The starting design is a nanobody that sits against the glycine cleavage system H protein from Methylophilaceae, touching it with all three CDR loops. The complexes described here are computer models, and every binding outcome is predicted from them rather than measured.

Target: MSAGLKYFFSKDHTWAALSDDGLWMVGITDYAQNMLGDVVFVDPPKVGQSVAQFTVCGLIESVKTGSDIYAPLSGVVQAINEEALTSPEKINDHPYNTWIFKLAADASGADALLDQAAYDAQL

Starting nanobody: QLQLVESGGGLVQAGGSMRLSCAASGTIDDYLVGWHRQAPGKQRELVAKIAGKYINYDDSVKGRFTISRDNTKNTVYLQMNSLKVEDTAVYYCAATKGLKPTPDYWGQGTQVTVSS

Structure prediction before any mutation:
């Protein structure tokens, strides 16, 4: 995990962390990338799309299976990480440094998320 | 199509031990494998699960039960120690592919009966 960032987790295996630019970075957890295996394709939400907390907003596929990406926060998509799309194996190698998209979202939405300890306890 | 077959159940005295096996017809490396149990008149409940390096137990069995996996034999084990009468149930092995919330495959179940 990146030093100085606070990570919040959904039970649907997405993480959220507030970036210095005021936007929330979103990715999948180490558990999720481990269970998926080698990631080959990511279909993120579109820039400008509104997403609702805990609803499906994208797709991630590995050589063995696919899974929905669930929004950890309600908000509007502001950026896509092109590196995660072109080099999706980085999600396997560095899941907490390889964000998939950024949201403009109210920080109060993190009140419904899990901290690392609570997330780990339910795995 | 993955097939799961449980074995190792039977009758055991309280305080005793038993090991259940769940043999899979193919590789289970990428599956979450769980042991569930169902006592008469009760809902089926998850008691232990293993997914790669991640292992979790229900509080009622923590410290007494150990789940393990042998990927070379495509087999998951449940070692049950310090058995109690309330552990009496049919034990089912279940496998979940990817991150799905419910299992894709279930075994037929094996009866465990703990006598006082």

Numbering is sequential along each chain, and all replacements are in the binder. Its D30 and K97 meet target K64, while its A51 and L99 lie against the helix around target M35. Binder K53 pairs with target D30, and binder Y54 and N56 reach the target's last residue, L123.

## Mutant 1

Binder D30 and K53 form salt bridges with target K64 and D30, respectively. What happens with D to V at position 30 and K to H at position 53?

Prediction: Binding is reduced. No reliable pose emerges, but losing two charge pairs is a plausible cause.

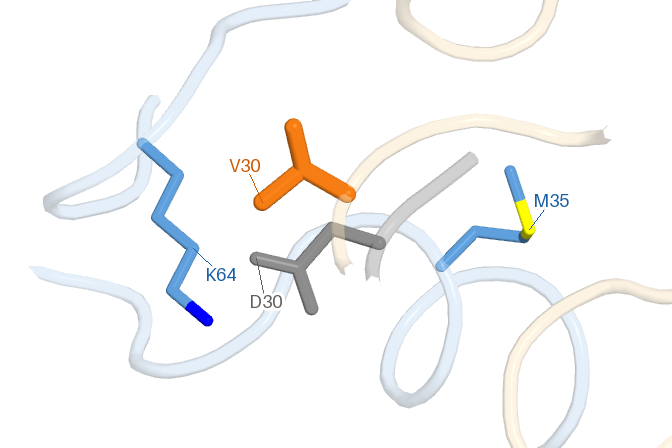
D to V at position 30 near target M35 and K64, with the old side chain gray, the new orange and target residues blue. In every panel, a dashed line is a polar contact in that particular model; the text goes by what most predictions agree on, which may be fewer bonds.

## Mutant 2

Binder K97 rests against target K64 and hydrogen-bonds to its backbone. What does K to L at position 97 do?

Prediction: Binding is improved, making this the baseline. Leucine only grazes target K64, so the benefit may come from removing repulsion between two lysines.

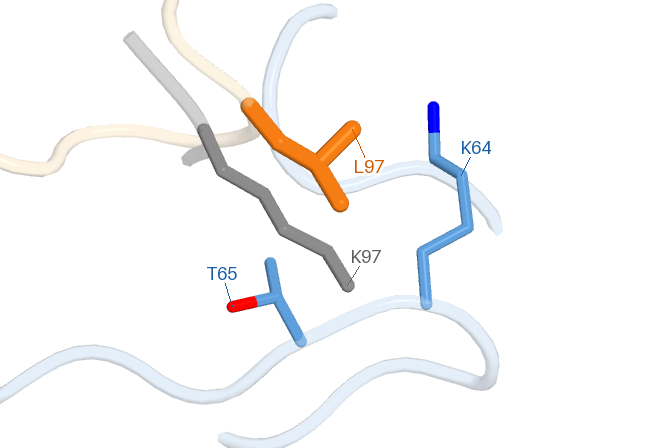
K to L at position 97, beside target K64 and T65.

## Mutant 3

Binder L32 brushes target Y31 and M35, while binder Y54 contacts target Y31 and L123 and hydrogen-bonds to target D30. What about L to N at position 32 with Y to I at position 54?

Prediction: This mutant binds far worse, with no dependable pose. Losing the aromatic ring may matter, though either replacement could be responsible.

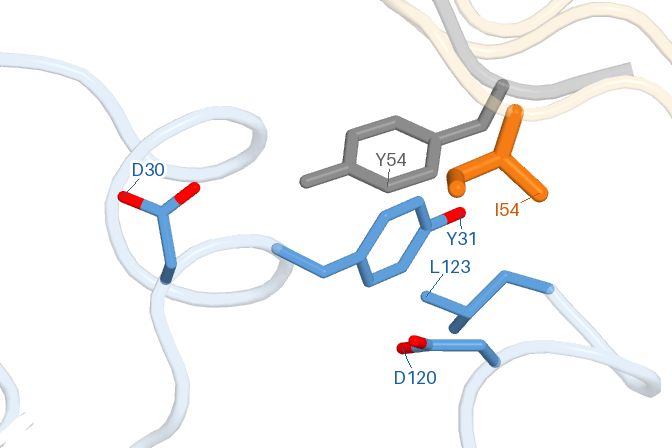
Y to I at position 54, overlaid on the earlier pose with target D30, Y31, D120 and L123.

## Mutant 4

Binder L97 and K100 lightly touch target K64 and T65, respectively. How do L to D at position 97 and K to Y at position 100 fare?

Prediction: Binding is sharply reduced. Aspartate might seem a natural partner for target K64, but no trustworthy pose is available to explain the loss.

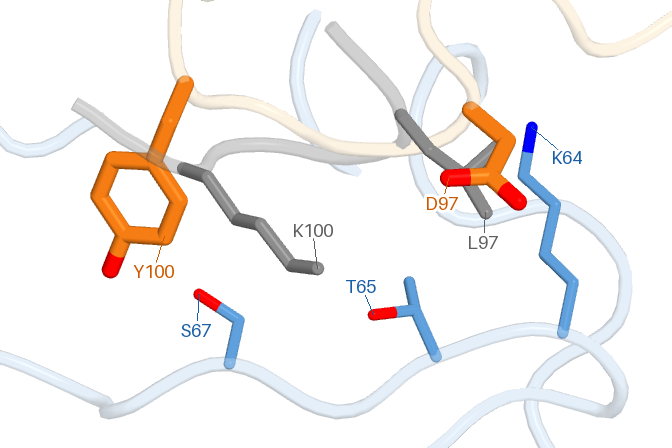
L to D at position 97 and K to Y at position 100, near target K64, T65 and S67.

## Mutant 5

Binder K49 skims target Q122 and L123, and binder Y54 meets target D30, Y31 and L123. What follows K to M at position 49 and Y to L at position 54?

Prediction: The nanobody binds much worse, and its placement is uncertain. Leucine may substitute poorly for a flat ring, although the lost lysine could also contribute.

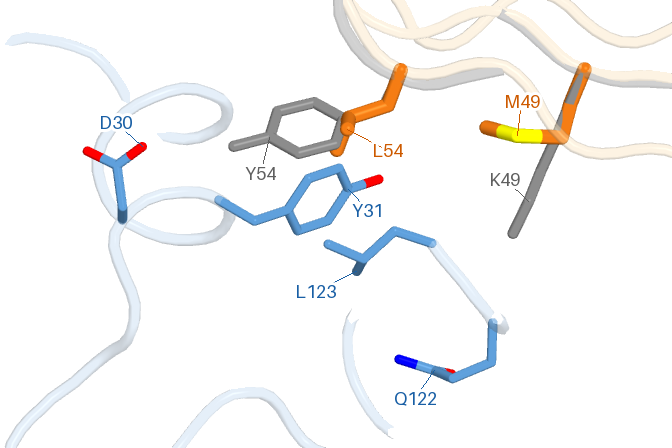
Y to L at position 54 and K to M at position 49, overlaid on the earlier pose with target D30, Y31, Q122 and L123.

## Mutant 6

Binder N56 hydrogen-bonds to the backbone of target A121 and L123. What comes of N to L at position 56?

Prediction: Binding is greatly reduced, leaving no convincing pose. Leucine is similar in size but its side chain cannot hydrogen-bond, suggesting that those bonds anchor the interface.

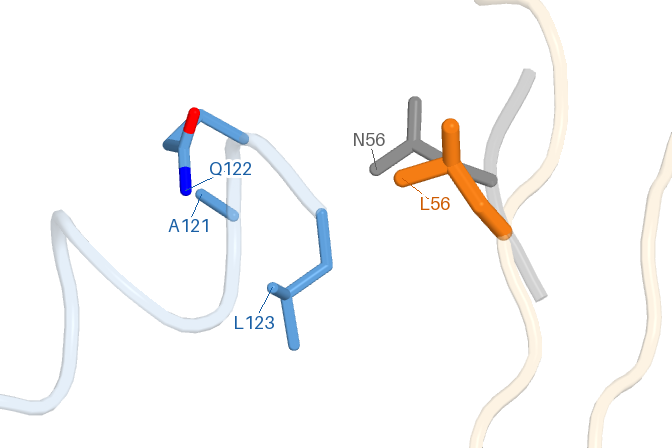
N to L at position 56, beside target A121, Q122 and L123.

## Mutant 7

Binder Y31 grazes target M35, and binder A51 sits against it. How about Y to N at position 31 with A to F at position 51?

Prediction: This mutant binds better and becomes the baseline. Phenylalanine spreads across target Y31, N34 and M35, plausibly covering the helix more fully, while asparagine brushes target K64. Binder L99 gains a backbone hydrogen bond to target S67 but leaves target Y31, and binder D30 trades its salt bridge for a backbone hydrogen bond.

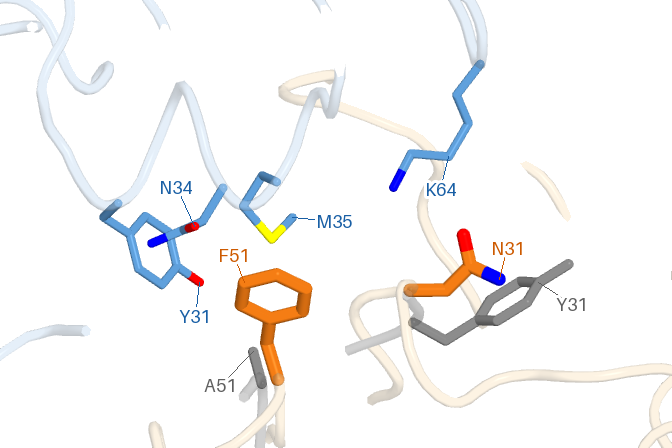
A to F at position 51 and Y to N at position 31, with target Y31, N34, M35 and K64.

## Mutant 8

Binder N31 just reaches target K64, and binder Y54 lies against target Y31 and L123. What do N to W at position 31 and Y to I at position 54 bring?

Prediction: Binding is severely reduced, with no reliable pose. Suspicion again falls on losing Y54, though bulky tryptophan may add to the cost.

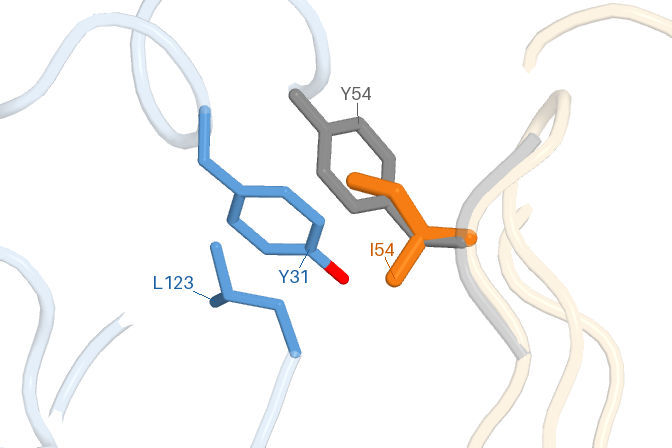
Y to I at position 54, overlaid on the earlier pose with target Y31 and L123.

## Mutant 9

Binder L32 now rests on target M35, while binder T102 has no lasting contact. What happens with L to E at position 32 and T to D at position 102?

Prediction: The mutant binds worse. Glutamate still meets target M35 and adds a hydrogen bond to target Y31, but placing charge against nonpolar methionine may cost more than that bond returns.

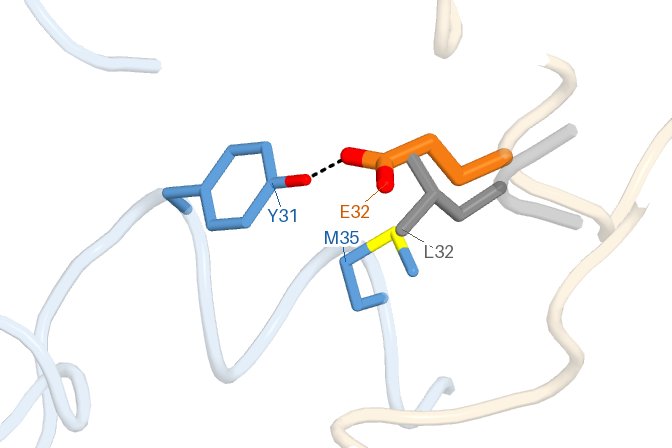
L to E at position 32, beside target Y31 and M35.

## Mutant 10

Binder K100 skims target T65, G66 and S67, and binder T102 makes no consistent contact. What about K to S at position 100 with T to E at position 102?

Prediction: Binding is improved, and both replacements join the baseline. Serine only brushes target S67 and glutamate finds no stable partner, so contacts do not explain the gain.

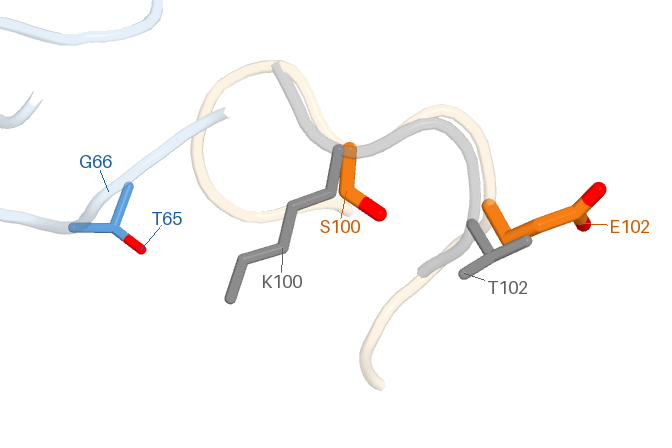
K to S at position 100 and T to E at position 102, with target T65 and G66.

## Mutant 11

Binder F51 covers target Y31, N34 and M35, while binder L99 nestles among target A32, M35, L36 and S67. How do F to I at position 51 and L to F at position 99 fare?

Prediction: Binding is reduced. Both keep their neighbors, but hydrogen bonds to target S67, A121 and Q122 disappear, suggesting that the new shapes shift the fit.

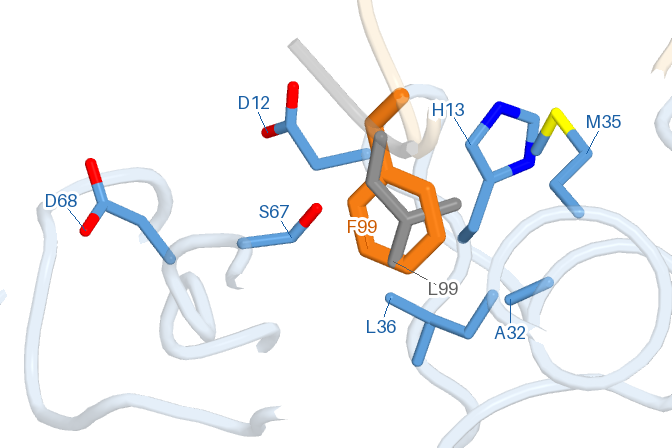
L to F at position 99, among target residues including A32, M35, L36 and S67.

## Mutant 12

Binder Y54 contacts target Y31 and L123, and binder N56 holds the target's terminal backbone. What follows Y to I at position 54 with N to H at position 56?

Prediction: This mutant binds far worse and lacks a credible pose. It probably disrupts ring packing and hydrogen bonding together.

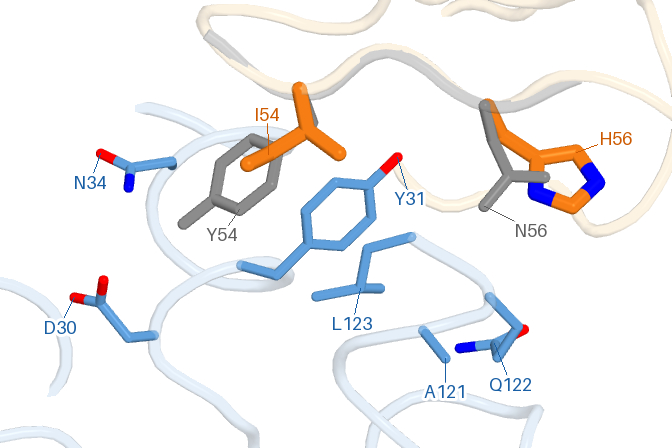
Y to I at position 54 and N to H at position 56, overlaid on the earlier pose near target Y31, A121 and L123.

## Mutant 13

Binder D30 leans on target K64 and makes a backbone hydrogen bond to it. What does D to S at position 30 do?

Prediction: Binding is essentially unchanged, and the baseline keeps aspartate. Serine preserves the backbone bond, which may be enough here.

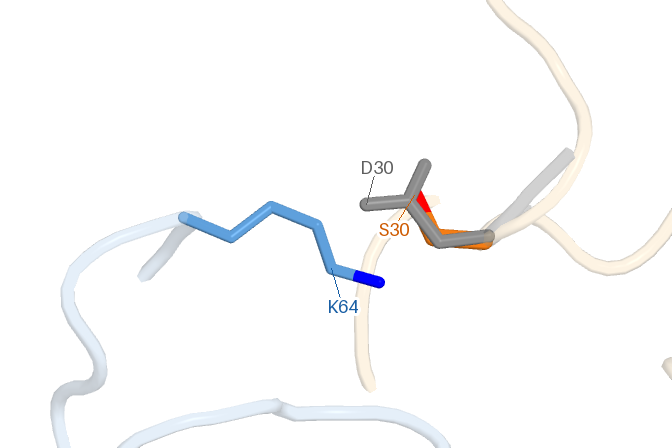
D to S at position 30, beside target K64.

## Mutant 14

Binder N31 and I55 graze target K64 and L123, respectively. What comes of N to S at position 31 and I to T at position 55?

Prediction: Binding stays about the same, so neither is kept. Serine has no lasting contact and threonine still grazes target L123, consistent with peripheral roles.

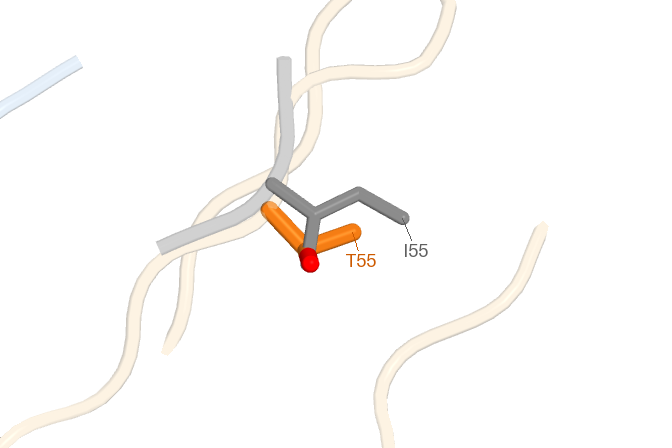
I to T at position 55, with no target residue close enough to draw.

## Mutant 15

Binder N31 lightly touches target K64. What happens with N to Y at position 31, restoring the starting residue?

Prediction: Binding is improved, giving a new baseline. Tyrosine makes no persistent target contact and binder D30 loses its backbone hydrogen bond, so the cause is unclear. The result does suggest that F51 drove the gain in mutant 7.

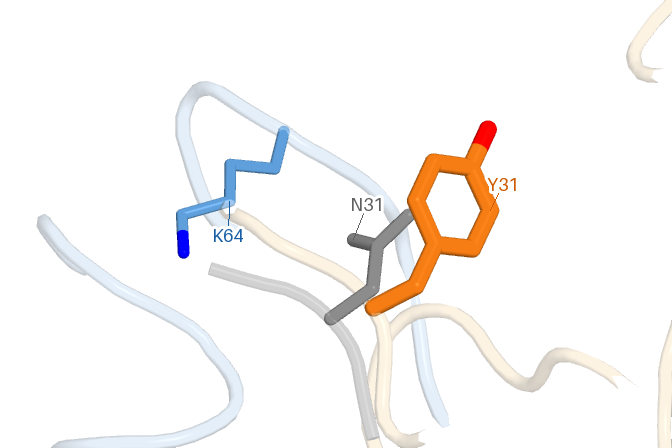
N to Y at position 31, with target K64.

## Mutant 16

Binder N56 bonds to the backbone of target A121 and L123, while binder G98 skims target M35, L36, T65 and S67. How about N to F at position 56 with G to A at position 98?

Prediction: The mutant binds much worse, with no dependable pose. Lost hydrogen bonds are a likely cause, though alanine could also crowd the loop.

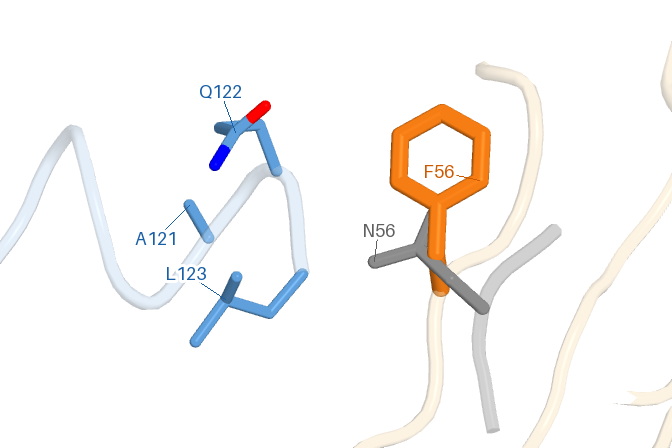
N to F at position 56, beside target A121, Q122 and L123.

## What this target wants

Mutant 15 is the best design, predicted to bind far better than the start, with a confidently modeled interface. It carries A to F at position 51, K to L at position 97, K to S at position 100 and T to E at position 102.

Final nanobody: QLQLVESGGGLVQAGGSMRLSCAASGTIDDYLVGWHRQAPGKQRELVAKIFGKYINYDDSVKGRFTISRDNTKNTVYLQMNSLKVEDTAVYYCAATLGLSPEPDYWGQGTQVTVSS

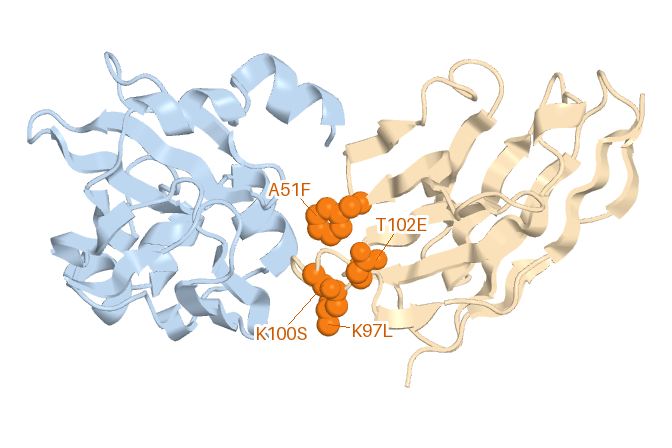
The final complex, with the target pale blue, the binder pale orange and side chains that differ from the start as orange spheres.

The predictions favor nonpolar cover around target M35, supplied by binder L32, F51 and L99, and leucine over lysine at position 97 beside target K64. At the target's C terminus, they favor binder N56 for backbone hydrogen bonds and aromatic Y54 for packing. They also prefer binder Y31 and the S100 and E102 pair, for reasons the contacts leave open.

The clearest thing to avoid is a nonpolar replacement for N56. Every mutant lacking Y54 is also predicted to bind far worse, although each carries a second replacement. With the same caveat, the predictions discourage acidic residues at positions 32 and 97 and a bulkier ring at position 99.